Biochemist: What surface does this minibinder cover on its target, a protein-tyrosine-phosphatase from Heterotrichida?

The target sequence is MTSFLLAMNEIEPGLFLSGIIAANNRDLVMSKGINSIVSVISDATIGNKHPDINYYTIRIDDLPMENITVHIPGAIKFIHQEMTRGKRVLVHCAAGISRSSSIMVAYFMAKYNESFDEALARVRRGRPVAWPNQGFETQLRRLDINFLRSCLTNGLEISVRSS

The starting binder is SEEIEEIQEEMISTLAKRLKAVKDFRKENPDLPDEILEALRDVIKDIYVALLNNPFEDEELLEEIEEIAGEAAELAVEIREEKQ

Modelled complex:
Amino acid sequence: MTSFLLAMNEIEPGLFLSGIIAANNRDLVMSKGINSIVSVISDATIGNKHPDINYYTIRIDDLPMENITVHIPGAIKFIHQEMTRGKRVLVHCAAGISRSSSIMVAYFMAKYNESFDEALARVRRGRPVAWPNQGFETQLRRLDINFLRSCLTNGLEISVRSS
Amino acid sequence: SEEIEEIQEEMISTLAKRLKAVKDFRKENPDLPDEILEALRDVIKDIYVALLNNPFEDEELLEEIEEIAGEAAELAVEIREEKQ
Repeated sequence: MTSFLLAMNEIEPGLFLSGIIAANNRDLVMSKGINSIVSVISDATIGNKHPDINYYTIRIDDLPMENITVHIPGAIKFIHQEMTRGKRVLVHCAAGISRSSSIMVAYFMAKYNESFDEALARVRRGRPVAWPNQGFETQLRRLDINFLRSCLTNGLEISVRSS
Repeated sequence: SEEIEEIQEEMISTLAKRLKAVKDFRKENPDLPDEILEALRDVIKDIYVALLNNPFEDEELLEEIEEIAGEAAELAVEIREEKQ
């Protein structure tokens, strides 16, 4: 019996969202075939990394005044590059509610050209407890979607024209 | 141990009472959806923190505390849909 709280939820093929309990569970990480992890955590939780995983670490507290926007371009580029290479990616924070969900929302806003509400609904289909804090919601709603999309296409544009 | 399980039962009772209080507050304050949503989010977050700090070995107690989180999450979806 697996609860939504403790699960490593697959949001779309190869892309997962969870809290730290699932992310620290080596057997679960291996059974899901996770190759890469985006860790969105405070300084207090840094240090429990699996040896064969490619990590992208963001240091931020789950507080409305924290600036998540500055971390978004690097994070969504990492997710996109890893997914394009066929890697299976986990995005997590402490509880898998606010910080990691915010990164996932930004990624879907870019990938699918979606509003905050559309992207959050997409995340919630896989993890119903996904819920950016009010400050992160405000920041995400103010993002320029075209800018976010450019974060995903810059390296691929030359490749597509060559083929 | 039995002492740990007793603490976990008390924790579940407290969380259930908090969820009921949020539901009662909603009935009395239907024009404050953002405050109700934040209270529901806090219930869910506190449950996760409790599970992180005190792993529940008793499957029935684990199911009980997770059911509270599920109910809070479902109510939050309902309230957000009403706002739209």

Structural biologist: Its second and third helices lie across a patch made largely of loops, including the target's N-terminal stretch. Every structure and every effect on binding here is computed, not measured.

Biochemist: The first candidate combines Tyr48Phe and Ala69Gly. Tyr48 hydrogen-bonds to the backbone of target Ile20 and Ile21, while Ala69 grazes target Leu5. Could these boost predicted affinity?

Structural biologist: No, predicted binding drops sharply, with no reliable placement of the binder. Phenylalanine lacks the hydroxyl and glycine can loosen a helix, so either could be responsible.

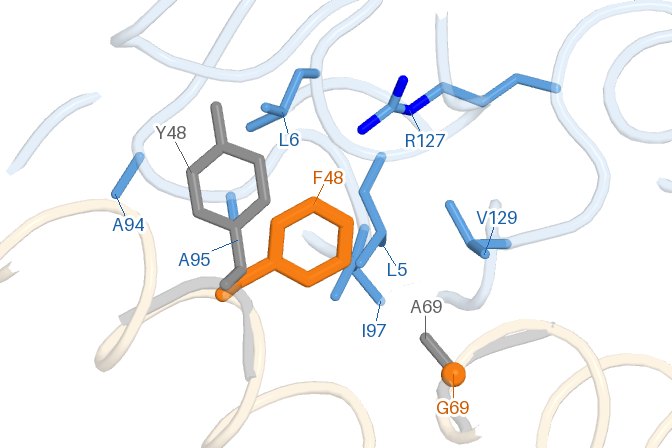
Tyr48Phe and Ala69Gly near target Leu5, Ala94 and Ala95, with old side chains gray, new ones orange and target residues blue. Throughout, dashed lines are the polar contacts of just the one model drawn; only those that persist from model to model count as bonds in the text.

Biochemist: Binder Leu37 and Arg41 rest on target Trp131, and Arg41 also forms a salt bridge with target Asp62. With Leu37Ile and Arg41Ala, would the complex be more or less stable?

Structural biologist: Much less stable in the prediction, and its arrangement is uncertain. Losing arginine's reach and charge is a plausible cause, though isoleucine may contribute.

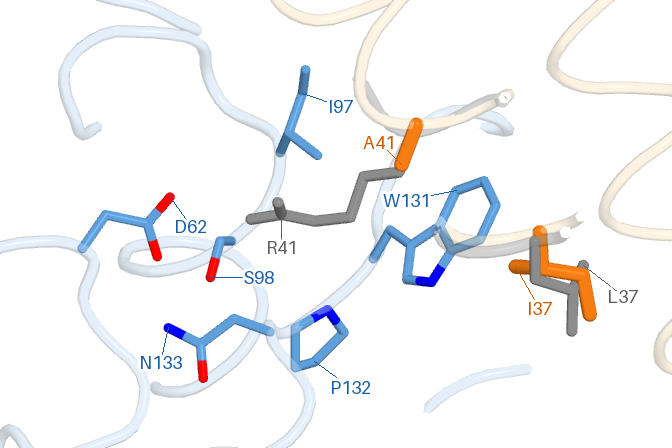
Leu37Ile and Arg41Ala near target Asp62, Ser98 and Trp131.

Biochemist: Binder Gly70 has no lasting contact with the target. Does Gly70Lys improve predicted binding, or is it a liability?

Structural biologist: It greatly improves predicted binding, giving a new parent sequence. Lys70, Ala69 and Ala73 now lie against target Phe4, and binder Glu66 hydrogen-bonds to the target's Leu5 backbone. Lysine's hydrocarbon stem probably covers the ring, and replacing glycine may steady the helix.

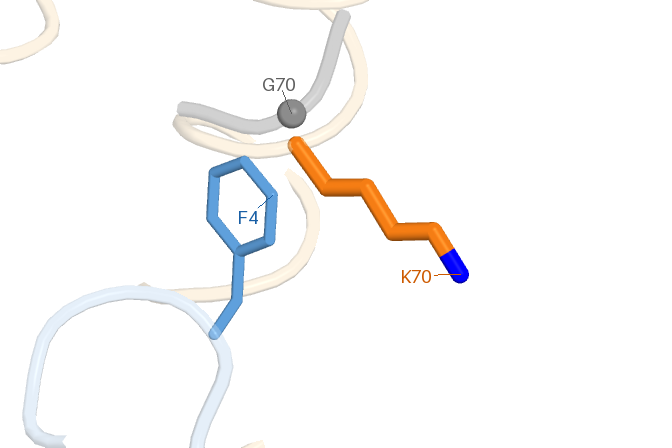
Gly70Lys beside target Phe4.

Biochemist: Arg41 now touches target Trp131 and Asn133, hydrogen-bonding to the tryptophan's backbone. Could Arg41Met boost computed affinity?

Structural biologist: No, it is predicted to weaken binding greatly, and no convincing complex emerges. Methionine is long but cannot donate that hydrogen bond, which may explain the loss.

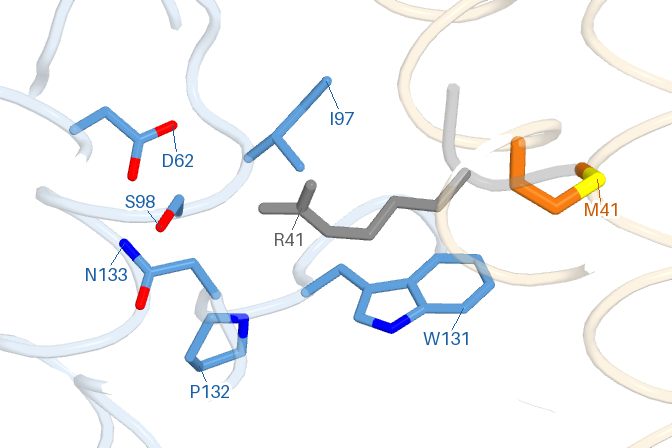
Arg41Met near target Trp131 and Asn133.

Biochemist: Binder Leu51 sits against target Leu6. Would Leu51Arg make the complex more or less stable?

Structural biologist: Far less stable, by prediction, with the binder's position unresolved. A long, charged side chain presumably suits this hydrophobic spot poorly.

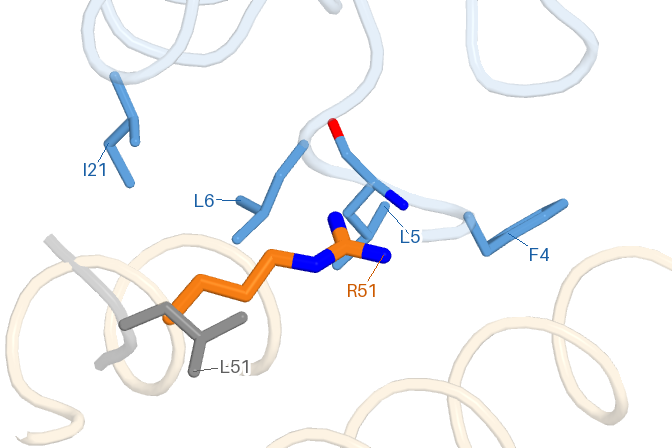
Leu51Arg near target Leu5, Leu6 and Ile21.

Biochemist: Glu66 hydrogen-bonds to target Ser3 and the backbone of target Leu5. Is Glu66Met an improvement or a liability?

Structural biologist: A severe predicted liability, leaving no trustworthy fit. The carboxylate probably holds the target's N-terminal loop in a way methionine cannot.

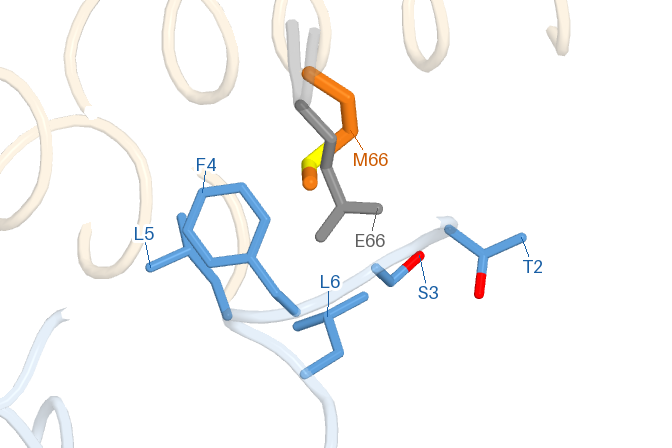
Glu66Met near target Ser3, Phe4 and Leu5.

Biochemist: Arg41 bonds to the target's Trp131 backbone, and Tyr48 to that of target Ile20 and Ile21. Could Arg41Lys with Tyr48Met strengthen modelled binding?

Structural biologist: No, expected binding falls steeply, and the docking is unreliable. Lysine keeps the charge without arginine's geometry, and methionine drops the ring and hydroxyl, but their effects can't be separated.

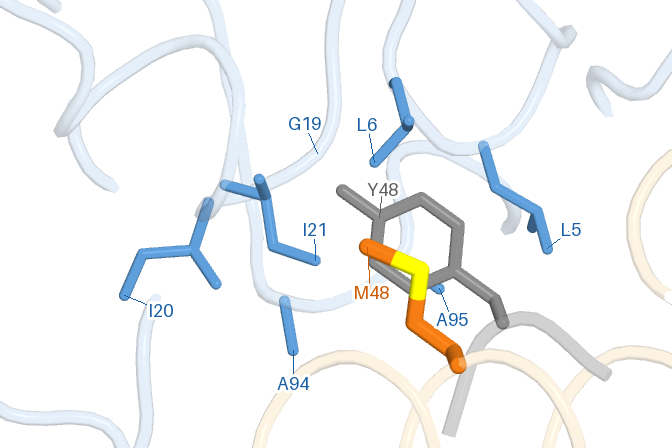
Tyr48Met near target Leu5, Ile20 and Ile21.

Biochemist: What about stability with Leu51Val and Glu66Asp? Leu51 touches target Leu6, and Glu66 holds target Ser3 and Leu5.

Structural biologist: The modelled complex is more stable, and this becomes the parent sequence. Val51 meets target Ile21, while Asp66 hydrogen-bonds to the backbone of both target Phe4 and Leu5. Binder Ile44 and Tyr48 also reach Phe4. The shorter acid may draw that loop closer, though valine could share the credit.

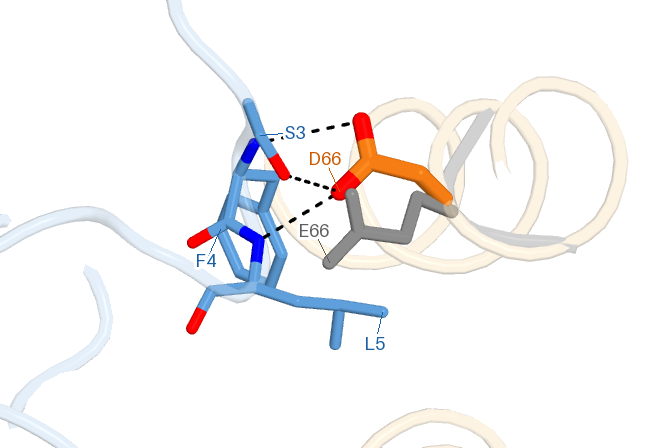
Glu66Asp beside target Ser3, Phe4 and Leu5.

Biochemist: Binder Glu38 only brushes target Trp131. Does Glu38Tyr help or hurt?

Structural biologist: Neither; it's predicted to be neutral, so the parent sequence stays. Tyrosine leans on Trp131 and hydrogen-bonds to target Gln134, yet these added contacts bring no evident gain.

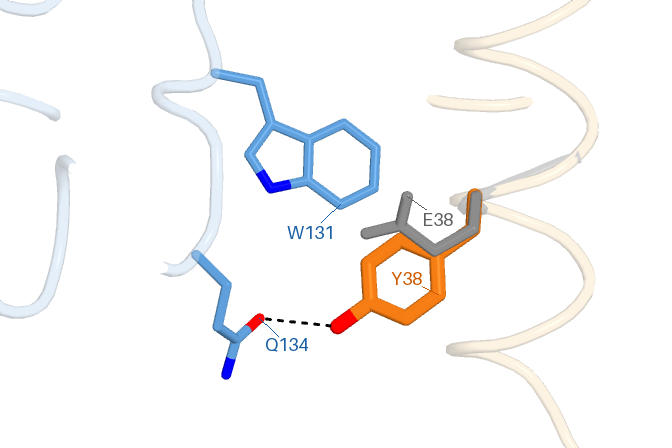
Glu38Tyr beside target Trp131 and Gln134.

Biochemist: Arg41 still holds target Trp131, and Ala69 touches target Phe4. Could Arg41Met with Ala69Tyr boost predicted affinity?

Structural biologist: No, the pair is predicted to reduce binding. Tyr69 spreads over target Phe4, Leu5 and Val129, but binder Ile44 and Tyr48 leave Phe4. Met41 touches target Ile97 and Trp131 without the backbone hydrogen bond. The extra packing apparently doesn't offset these losses.

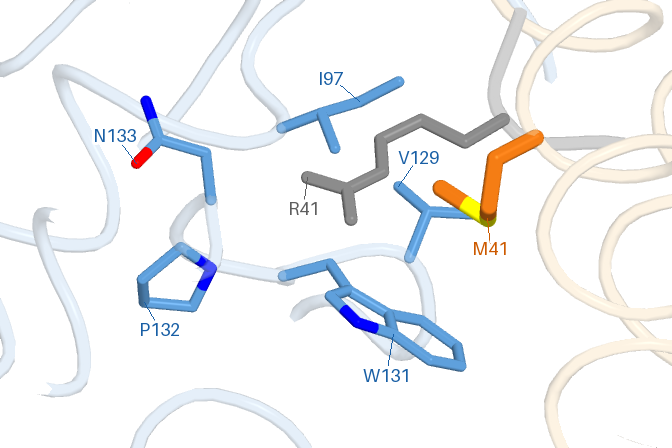
Arg41Met near target Ile97 and Trp131.

Biochemist: Tyr48 now contacts target Phe4, Leu5, Ile21, Ala94 and Ala95 and hydrogen-bonds to target Arg127; Asp66 grips the N-terminal backbone. Would Tyr48His with Asp66Ser stabilize or destabilize the complex?

Structural biologist: It's predicted to be much less stable, with no dependable binding mode. Losing the acid at 66 would fit the earlier methionine result, but histidine may matter too.

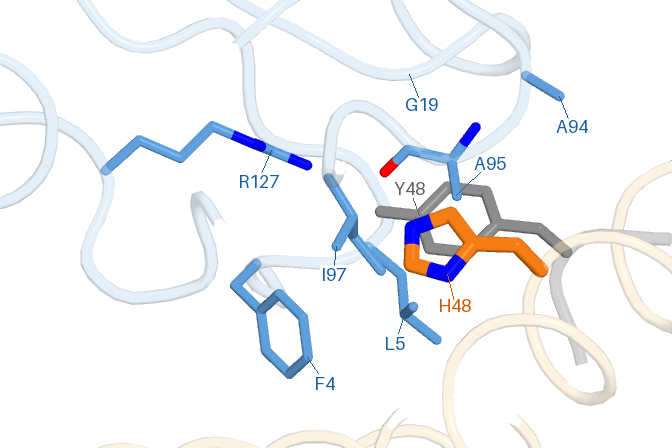
Tyr48His near target Phe4, Leu5 and Arg127.

Biochemist: Ile44 nestles against target Phe4 and Ile97, and binder Lys45 pairs with target Asp62. Are Ile44Trp and Lys45Trp an improvement or a liability?

Structural biologist: A large predicted liability. Trp44 keeps those neighbours and adds target Ala95, while Trp45 loses the salt bridge and hardly reaches target Ala94 and Ala95. Two bulky rings may be more than this surface accommodates.

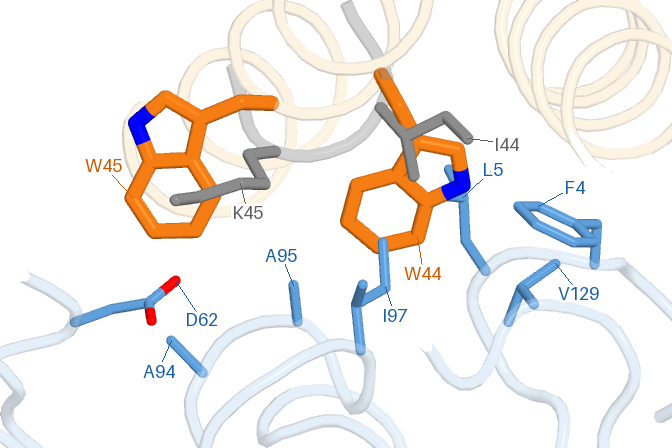
Ile44Trp and Lys45Trp near target Phe4, Asp62, Ala95 and Ile97.

Biochemist: Could Lys45Thr with Tyr48Ser boost computed affinity? They replace that Asp62 partner and the ring lying against target Leu5 and Ile21.

Structural biologist: Yes, they are expected to boost binding, and both enter the parent sequence. Each new residue only skims the target, but Arg41 regains its salt bridge with Asp62, and binder Ala73 and Val77 meet target Val129. Smaller side chains may let the helices settle differently. Tyr48 is evidently dispensable in this combination.

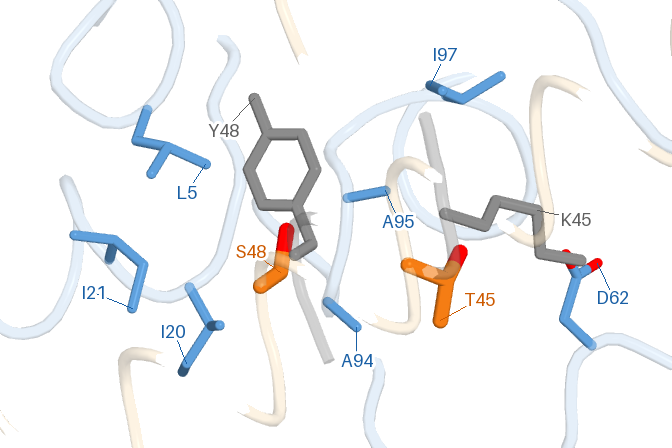
Lys45Thr and Tyr48Ser near target Ile21, Asp62, Ala94 and Ala95.

Biochemist: Leu37 still rests on target Trp131. Would Leu37Ser leave the complex more or less stable?

Structural biologist: Much less stable, as modelled. Serine still touches the tryptophan, but the binder shifts: Arg41 leaves target Ile97, and Asp66 loses its hydrogen bond to target Phe4. Leucine's hydrophobic bulk probably keeps the whole helix pair seated.

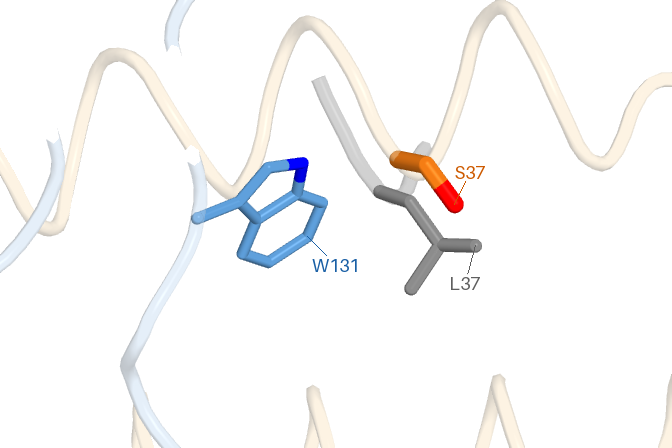
Leu37Ser beside target Trp131.

Biochemist: And do Leu37Ala and Arg41Lys help or hurt? Both original residues touch target Trp131, with Arg41 also reaching target Asp62 and Asn133.

Structural biologist: They hurt predicted binding badly. Both still touch Trp131, but lysine loses Asp62 and Asn133, and alanine offers less surface. Either could explain the drop, which comes despite new hydrogen bonds elsewhere.

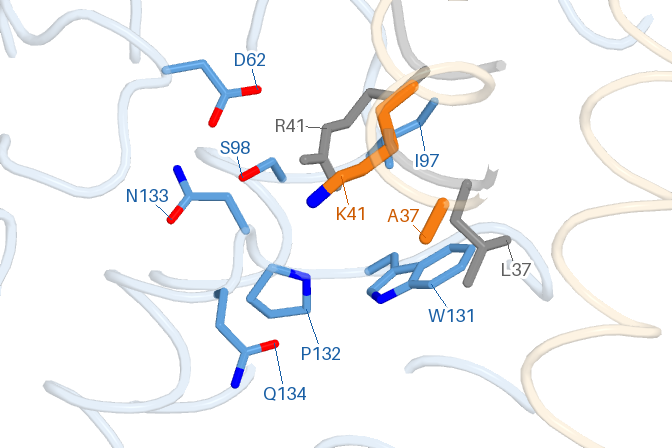
Leu37Ala and Arg41Lys near target Asp62, Trp131 and Asn133.

Biochemist: Thr45 makes only glancing contact with target Ala94 and Ala95. Could Thr45Asp raise modelled affinity?

Structural biologist: No, computed affinity falls drastically, and the binder finds no clear position. Repulsion from nearby target Asp62 is a reasonable guess.

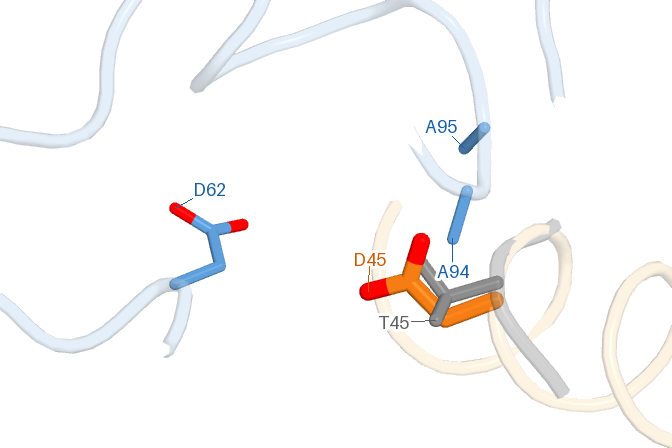
Thr45Asp near target Asp62, Ala94 and Ala95.

Biochemist: Val77 lies on target Pro128 and Val129, while binder Arg80 touches target Trp131 near the similarly charged target Arg124. Would Val77Ile with Arg80Met make the complex more or less stable?

Structural biologist: Less stable, according to the prediction. Ile77 keeps its partners and Met80 lies against Arg124 and Trp131, but Arg41 loses its bridge to target Asp62. That may outweigh any relief from repulsion.

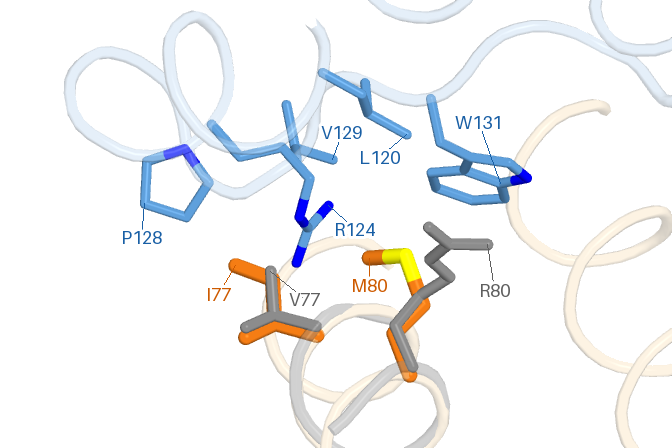
Val77Ile and Arg80Met near target Arg124, Pro128, Val129 and Trp131.

Biochemist: Which candidate comes out best overall?

Structural biologist: The one carrying Lys45Thr, Tyr48Ser, Leu51Val, Glu66Asp and Gly70Lys. Its interface is confidently modelled, and its predicted binding is far better than at the start.

Its sequence is SEEIEEIQEEMISTLAKRLKAVKDFRKENPDLPDEILEALRDVITDISVAVLNNPFEDEELLEEIDEIAKEAAELAVEIREEKQ

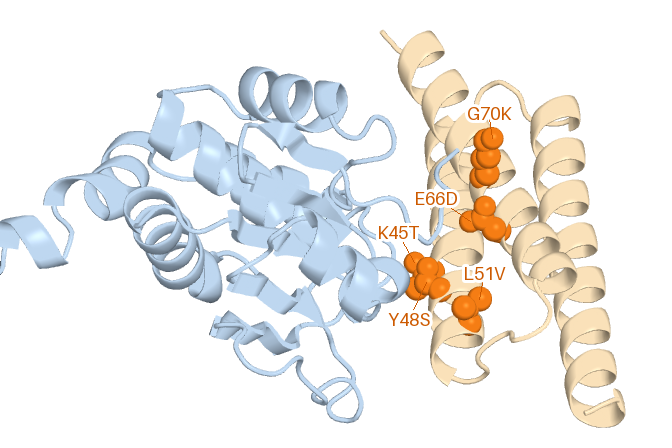
The final complex, with the target pale blue, the binder pale orange and side chains that differ from the start as orange spheres.

Biochemist: So what does this target want from a binder?

Structural biologist: The predictions favor two anchors. At target Trp131, they favor leucine at binder position 37 and arginine at 41, which can also reach target Asp62. At the target's N-terminal loop, they favor an acid at 66 to hydrogen-bond with the backbone, and lysine at 70 to cover Phe4 alongside Ala69 and Ala73.

Around these, modest hydrophobic residues carry the packing: binder Ile44 on target Phe4 and Ile97, Val51 on target Ile21, and Val77 on target Pro128 and Val129. Small, uncharged residues suit 45 and 48, though that preference rests on a paired substitution.

The predictions argue against replacing Arg41, shrinking Leu37, removing the acid at 66, or placing arginine at 51, aspartate at 45 or tryptophans at both 44 and 45.